User: An isoleucine juts from a helix at the centre of this site on Prp, the ribosomal-processing cysteine protease of Lentilactobacillus parabuchneri. How does this 94-residue minibinder meet it?

Target: MIQIQVNRTRKTTTIRLWGHSGLASYGHDIVCSAISIMMAQLRDYLSCAEAKDDGSEVSIVAKNLDTGDERLIEAFIGTALQVEAQYPKNVKVVIVHDG

Starting binder: GEDEVEELRIEVSALERLLDLLERYPGPDNVALKVMYRFVESVRRELSDKDARPREAPLTKRPKLHTLRVILEEAGDDSGFFDQLEAAAERRRQ

This is the structural model for those sequences.
């Protein structure tokens, strides 16, 4: 199962991704490929983001969010929830709002 | 430069290969496919804009070749396509 966790605060959003979908072999997993694109687009277009990949987890920490960054993060969340809805046995999305 | 032109050729070829792979997957209502097709269109638009832009303009971000390789391999490419393109590019630099 692919796990996506989004931790949102007023100043910082952290996105964590780990696991595998189990849908198909690694080379035939369209869901993994789509999520990899979604993560890469956040990494490349967020104005102030640090990305890490330790082999088991990919994480993005976005700081000093402007209006454009908020729109990108909301688009990511909306799309991730749609992927979960179509692949509920393979993808889990958890969104945590921290005041 | 010559390396920049070759990198663009590899990127275009990778997108064309990805489009061919995506035709193997079912259904227009598949969100994962929609993500993949939107990505391809976004990258194609970025590559076309760079061909038309003055070189003094700030570069817009596009996916790195490593990212394209990962995306292709996850989508089902096991042909060695990327390795063959990179080898050909290296020989042209020599």
């Amino acid at each position: 199962m692919i796990q996506i966790q989004v931790n949102r605060t007023r100043k910082t959003t952290t996105i964590r991704l780990w696991g595998h979908s189990g849908l198909a072999s690694y080379g035939h997993d369209i869901v993994c490929s789509a999520i990899s694109i979604m993560m890469a687009q956040l990494r490349d277009y967020l104005s102030c983001a640090e990305a890490k990949d330790d082999g088991s987890e990919v994480s993005i920490v976005a700081k000093n969010l402007d209006t454009g960054d908020e729109r990108l993060i909301e688009a990511f969340i909306g799309t991730a929830l749609q992927v979960e809805a179509q692949y509920p046995k393979n993808v889990k999305v958890v969104i945590v709002h921290d005041g | 430069g010559e390396d920049e032109v070759e990198e663009l050729r590899i990127e275009v070829s990778a997108l064309e290969r990805l489009l061919d792979l995506l035709e193997r997957y079912p259904g227009p209502d598949n969100v994962a496919l929609k993500v993949m097709y939107r990505f391809v269109e976004s990258v194609r638009r970025e590559l076309s804009d760079k061909d038309a832009r003055p070189r003094e303009a700030p570069l817009t971000k596009r996916p790195k070749l490593h990212t394209l390789r990962v995306i292709l391999e996850e989508a089902g490419d096991d042909s060695g396509f990327f390795d063959q393109l990179e080898a050909a590019a290296e020989r042209r630099r020599q």

Advisor: That is the target's Ile37, covered by the binder's second and third helices. Every structure and change in binding here comes from computation, not measurement. Each round makes substitutions in the template, the best binder so far.

User: What's the verdict on glutamate in place of Asp29 and glycine in place of Ala32?

Advisor: Unfavourable, with far weaker predicted binding. Loop residue Asp29 hydrogen-bonds through its backbone to target Gln86, and Ala32 rests on target Ile30 and Val31. The variant has no reliable placement. Glycine may loosen the second helix, though either substitution could be responsible.

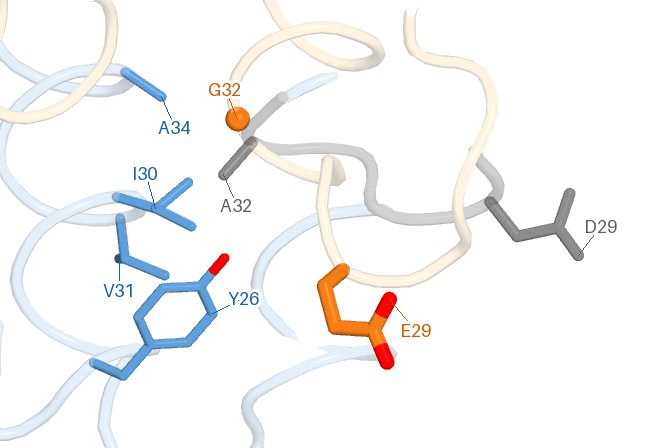
Glycine in place of Ala32 and glutamate in place of Asp29, old side chains gray and new orange, with target Ile30 and Val31 in blue. Here and below, any dashes link polar atoms that lie close in one sampled model; some don't hold up in repeat predictions, and the text doesn't count them.

User: Asparagine in place of Ile71 and glutamine in place of Gly76 would impair recognition. True or false?

Advisor: True, predicted recognition suffers badly. Ile71, on the third helix, covers target Ile37, while loop residue Gly76 pairs backbones with target Gly27. No convincing complex forms, perhaps partly because polar asparagine suits that greasy surface poorly.

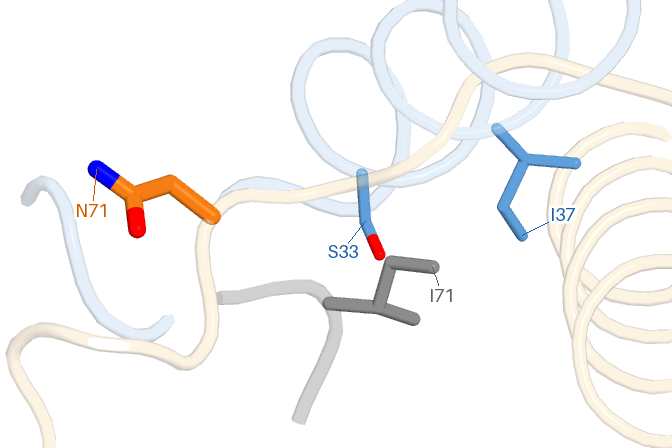
Asparagine in place of Ile71, overlaid on the template's pose, with target Ser33 and Ile37.

User: Would leucine in place of Asp29 and phenylalanine in place of Glu74 raise or lower binding?

Advisor: Lower it sharply, the prediction says. Glu74, on the third helix, hydrogen-bonds to target Ser36, which a phenylalanine side chain cannot do. That may contribute, but the variant's position is too uncertain to tell.

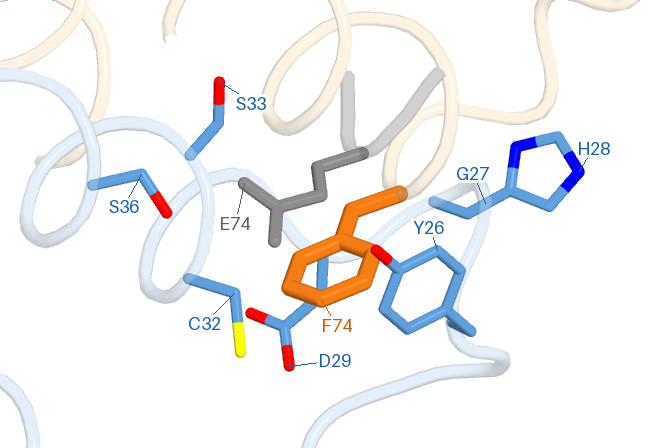
Phenylalanine in place of Glu74, overlaid on the template's pose, with target Cys32, Ser33 and Ser36.

User: What consequence do arginine in place of Thr60 and valine in place of Ile71 have?

Advisor: Predicted binding becomes much stronger, and this becomes the template. Valine keeps the backbone hydrogen bond to target Ser33 and the contact with Ile37, and now also nestles against Ser33. Position 60, on the same helix, holds no lasting contact before or after, and binder Lys61 stops leaning on target Tyr45. The smaller valine may seat the helix better, but these modest changes hardly explain the gain, and neither substitution is tested alone.

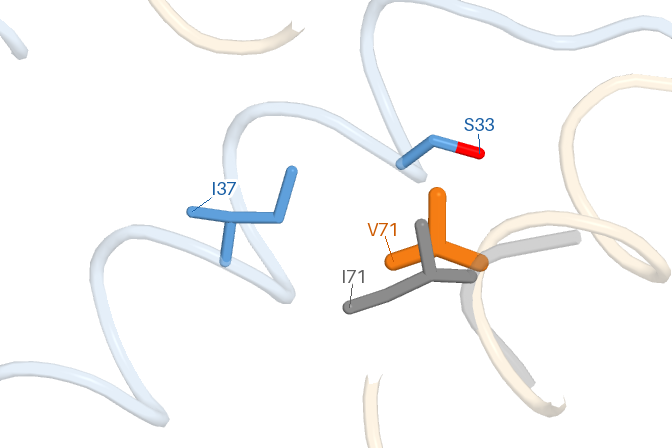
Valine in place of Ile71, with target Ser33 and Ile37.

User: What's the verdict on asparagine in place of Met36 and tryptophan in place of Phe39?

Advisor: Unfavourable, with much weaker modelled binding. On the second helix, Met36 lies across target Ser33, Ala34 and Ile37, and Phe39 also meets Ile37. The variant finds no dependable fit, possibly because polarity and bulk disturb this hydrophobic patch.

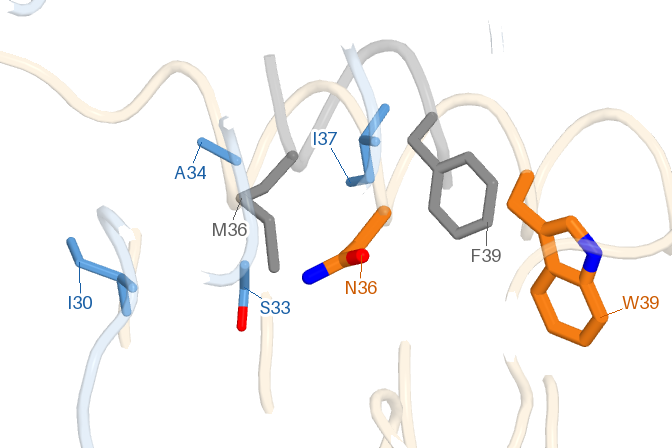
Asparagine in place of Met36 and tryptophan in place of Phe39, overlaid on the template's pose, with target Ala34 and Ile37.

User: Asparagine in place of Pro63 and leucine in place of Ala75 would impair recognition. True or false?

Advisor: False, predicted recognition improves, and both join the template. Pro63 only grazes target Asp44, whereas asparagine lies against it and forms a hydrogen bond. At the third helix's far end, leucine trades alanine's backbone bond to target Ser33 for one to His28, and rests against target Asp29 and Ser33. Binder Thr67 also gains contact with target Ile37 and Ala40, and binder Glu74 bonds to target Ser33. Together, the amide and the longer side chain seem to settle the helix along the target.

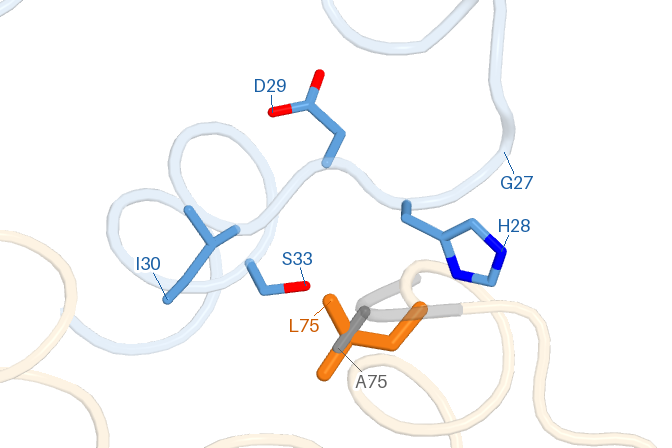
Leucine in place of Ala75, with target His28, Asp29 and Ser33.

User: Would arginine in place of Asn63 and leucine in place of Glu74 raise or lower binding?

Advisor: Neither, predicted binding is about the same, so the template stays. Arginine makes a salt bridge with target Asp44. Leucine still touches target Cys32 but gives up the bonds to Ser33 and Ser36, and binder Leu33 leaves target Ile30. Gains and losses may cancel.

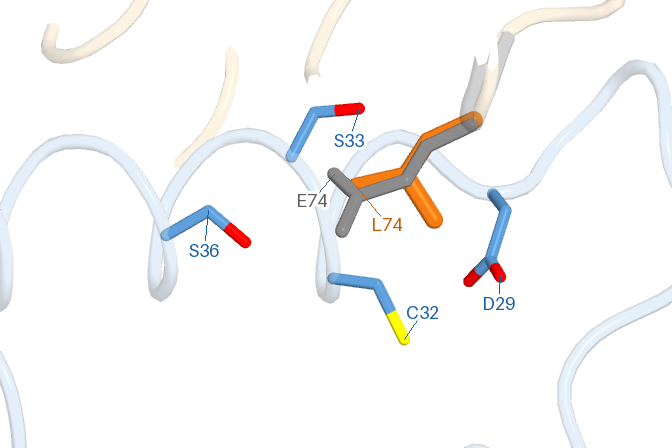
Leucine in place of Glu74, with target Cys32, Ser33 and Ser36.

User: What follows from serine in place of Thr67 and tyrosine in place of Leu75?

Advisor: Computed binding becomes far weaker. Serine, lacking threonine's methyl group, loses target Ile37 and only brushes Ala40. Tyrosine keeps target Ser33 but loses His28 and Asp29. The binder shifts, and its Glu74 loses the serine hydrogen bonds, suggesting that this helix needs a close fit.

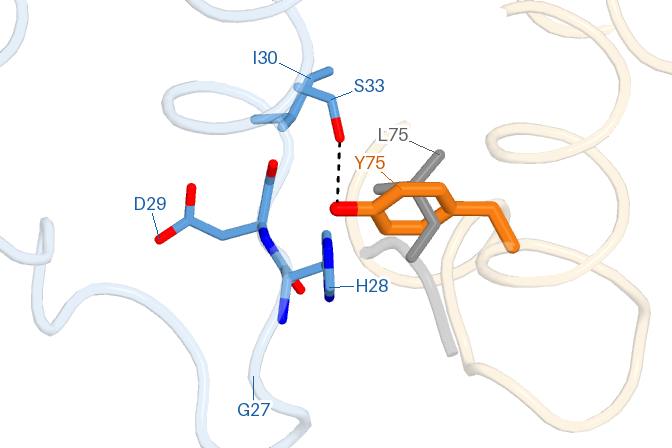
Tyrosine in place of Leu75, with target His28, Asp29 and Ser33.

User: What's the verdict on tyrosine in place of Phe39 and threonine in place of Leu75?

Advisor: Strongly unfavourable for predicted binding, with no trustworthy arrangement. Tyrosine adds a hydroxyl to the ring that meets target Ile37, and threonine may be too short to replace leucine against target Asp29 and Ser33.

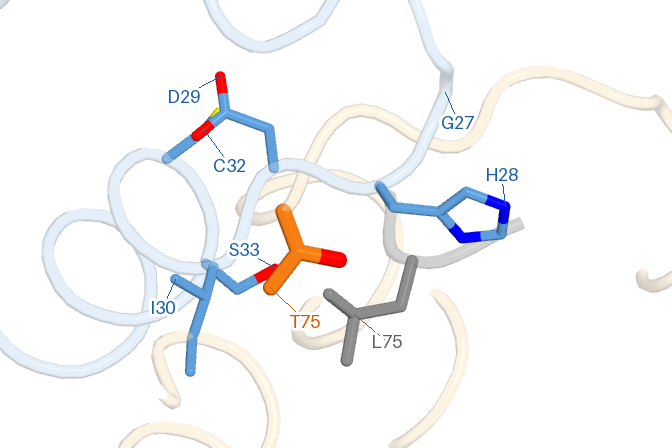
Threonine in place of Leu75, overlaid on the template's pose, with target His28, Asp29 and Ser33.

User: Tyrosine in place of Met36 and glutamine in place of Gly76 would impair recognition. True or false?

Advisor: True, modelled recognition falls steeply. Tyrosine keeps methionine's contacts and adds a hydrogen bond to target Ile30's backbone, while position 76 has no stable contact either way. The binder moves, reaching target Gln41 and Tyr45 but pulling its own Tyr25 and Leu33 off target Ile30. The ring may be too bulky for the original seating.

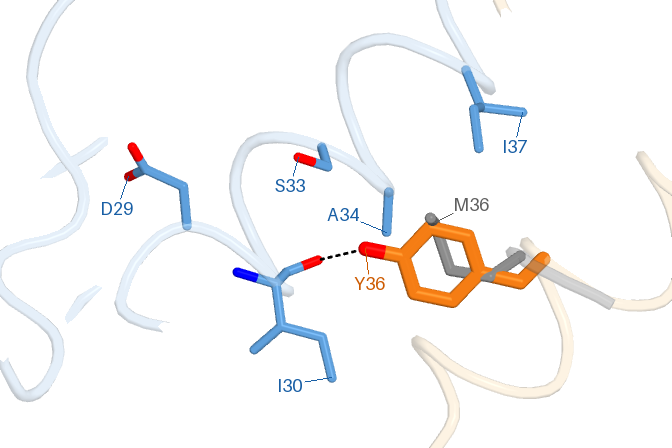
Tyrosine in place of Met36, with target Ile30, Ser33, Ala34 and Ile37.

User: Would arginine in place of Met36 and leucine in place of Phe39 raise or lower binding?

Advisor: They are expected to lower it greatly, leaving no clear binding position. Arginine would bring a charge between target Ile30 and Ile37, and leucine may cover Ile37 less fully than phenylalanine.

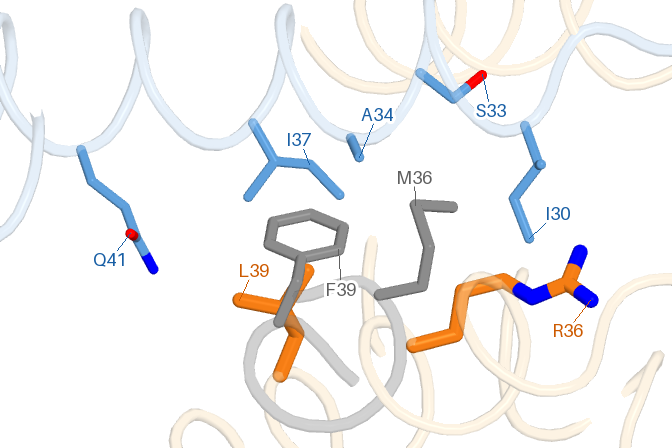
Arginine in place of Met36 and leucine in place of Phe39, overlaid on the template's pose, with target Ile30 and Ile37.

User: What do alanine in place of Leu22 and lysine in place of Leu75 do to binding?

Advisor: It is predicted to become far weaker. Alanine removes the first helix's faint touch on target Ile30. Lysine abandons leucine's contacts for target Tyr26 as the binder shifts, and binder Glu74 loses its bond to target Ser33. A flexible, charged chain may fill leucine's niche poorly.

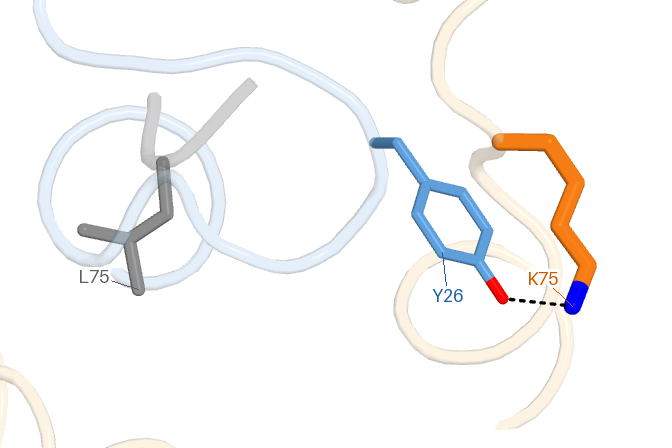
Lysine in place of Leu75, with target Tyr26 and the template overlaid on the new pose.

User: What's the verdict on isoleucine in place of Met36 and histidine in place of Asn63?

Advisor: Neutral. Predicted binding barely changes, and the template stays. Isoleucine covers the same target residues as methionine, histidine keeps the hydrogen bond to target Asp44, and binder Gly76 regains its backbone bond to target Gly27. Similar chemistry apparently does the same job.

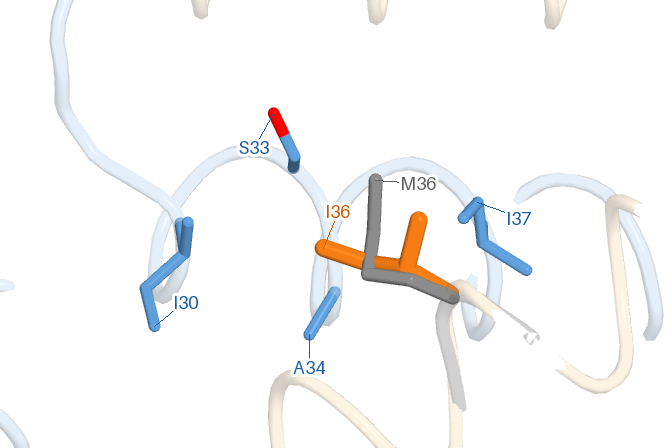
Isoleucine in place of Met36, with target Ile30, Ser33, Ala34 and Ile37.

User: Arginine in place of Ala32 and alanine in place of Met36 would impair recognition. True or false?

Advisor: True, a severe loss is predicted, and the binder cannot be placed reliably. Both original residues touch target Ile30. Arginine may crowd it, while alanine probably leaves the patch stretching to Ile37 underfilled.

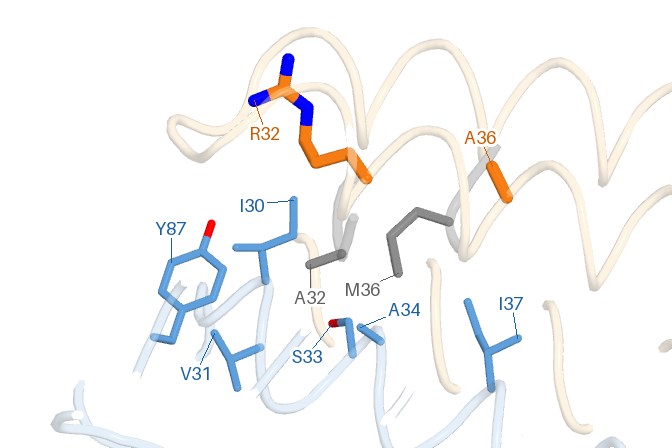
Arginine in place of Ala32 and alanine in place of Met36, with target Ile30, Val31 and Ile37.

User: Would valine in place of Leu22 and arginine in place of Phe39 raise or lower binding?

Advisor: Lower it substantially, by prediction, with no settled complex. Leu22 only skims target Ile30, so exchanging a ring for a charge beside target Ile37 seems the likelier cause, though that is unproven.

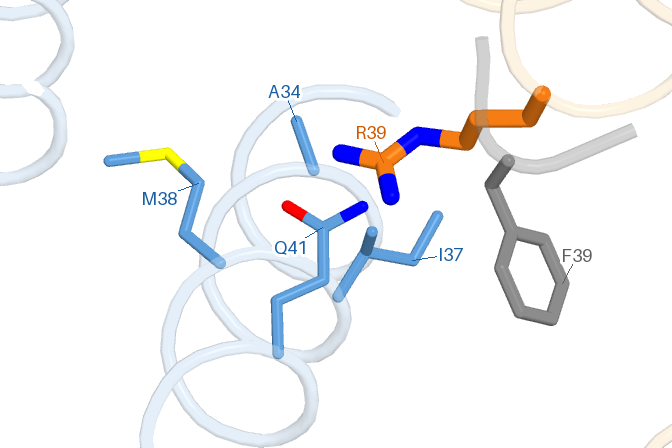
Arginine in place of Phe39, overlaid on the template's pose, with target Ile37, Met38 and Gln41.

User: What consequence do tryptophan in place of Val35 and glutamine in place of Glu74 have?

Advisor: Modelled binding becomes much weaker. Val35, on the second helix, fits against target Ala34, Ile37 and Met38. Tryptophan keeps Met38 but otherwise reaches to target Gln41 and Thr79, perhaps too large for valine's spot. Glutamine retains glutamate's contacts and adds a bond to target Ser33's backbone, though its missing charge could matter.

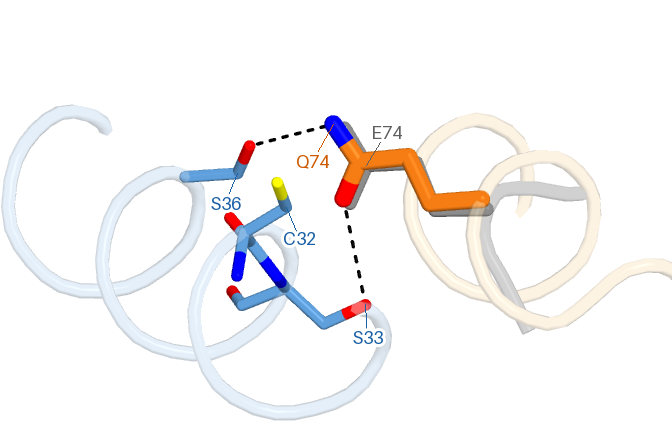
Glutamine in place of Glu74, with target Cys32, Ser33 and Ser36.

User: What's the verdict on glutamate in place of Val31 and glutamine in place of Glu74?

Advisor: Unfavourable, with far weaker expected binding. Glutamate, early in the second helix, keeps valine's contacts with target Gln82, Val83 and Gln86. Glutamine again bonds to target Ser33's backbone but loses Ser36. The contacts explain little of so large a drop, although burying a charge against target Val83 may be costly.

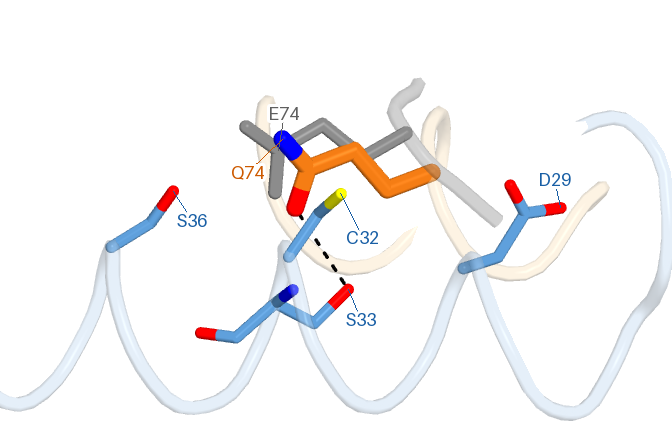
Glutamine in place of Glu74, with target Asp29, Cys32, Ser33 and Ser36.

User: Which design comes out best overall?

Advisor: The template from round six, predicted to bind far better than the start, with a confidently modelled interface. It carries arginine in place of Thr60, asparagine in place of Pro63, valine in place of Ile71 and leucine in place of Ala75.

Final binder: GEDEVEELRIEVSALERLLDLLERYPGPDNVALKVMYRFVESVRRELSDKDARPREAPLRKRNKLHTLRVVLEELGDDSGFFDQLEAAAERRRQ

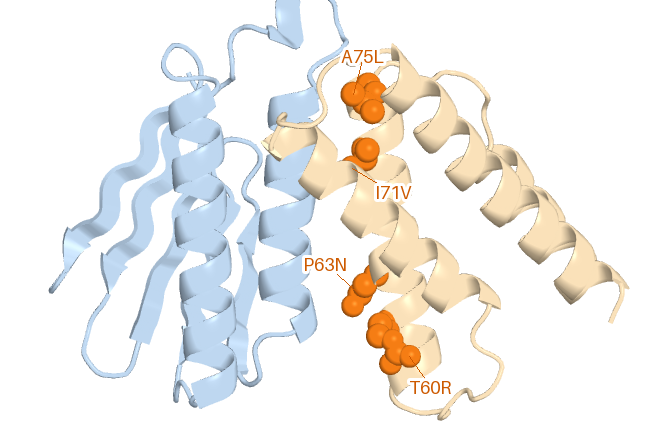
The final complex, target pale blue and binder pale orange, with side chains that differ from the start as orange spheres.

User: What does this target want from a binder?

Advisor: The predictions favour closely fitted hydrophobic cover for target Ile30, Ala34 and Ile37. On the binder's second helix, that means small Ala32, compact Val35, methionine or isoleucine at 36, and Phe39, with Val31 against target Val83.

On the third helix, they favour Thr67 and Val71 against target Ile37, Leu75 beside the target's His28 loop, and a hydrogen-bonding or positive side chain at 63 facing target Asp44. Binder Glu74 bonds to target Ser33 and Ser36, though leucine there is tolerated alongside arginine at 63.

Because the substitutions come in pairs, single-position preferences remain inferences. With that caution, the predictions favour keeping charges off binder positions 31, 32, 36, 39 and 75, avoiding larger rings at 35, 36, 39 and 75, and not trimming the side chains at 32, 36 and 67 to glycine, alanine or serine.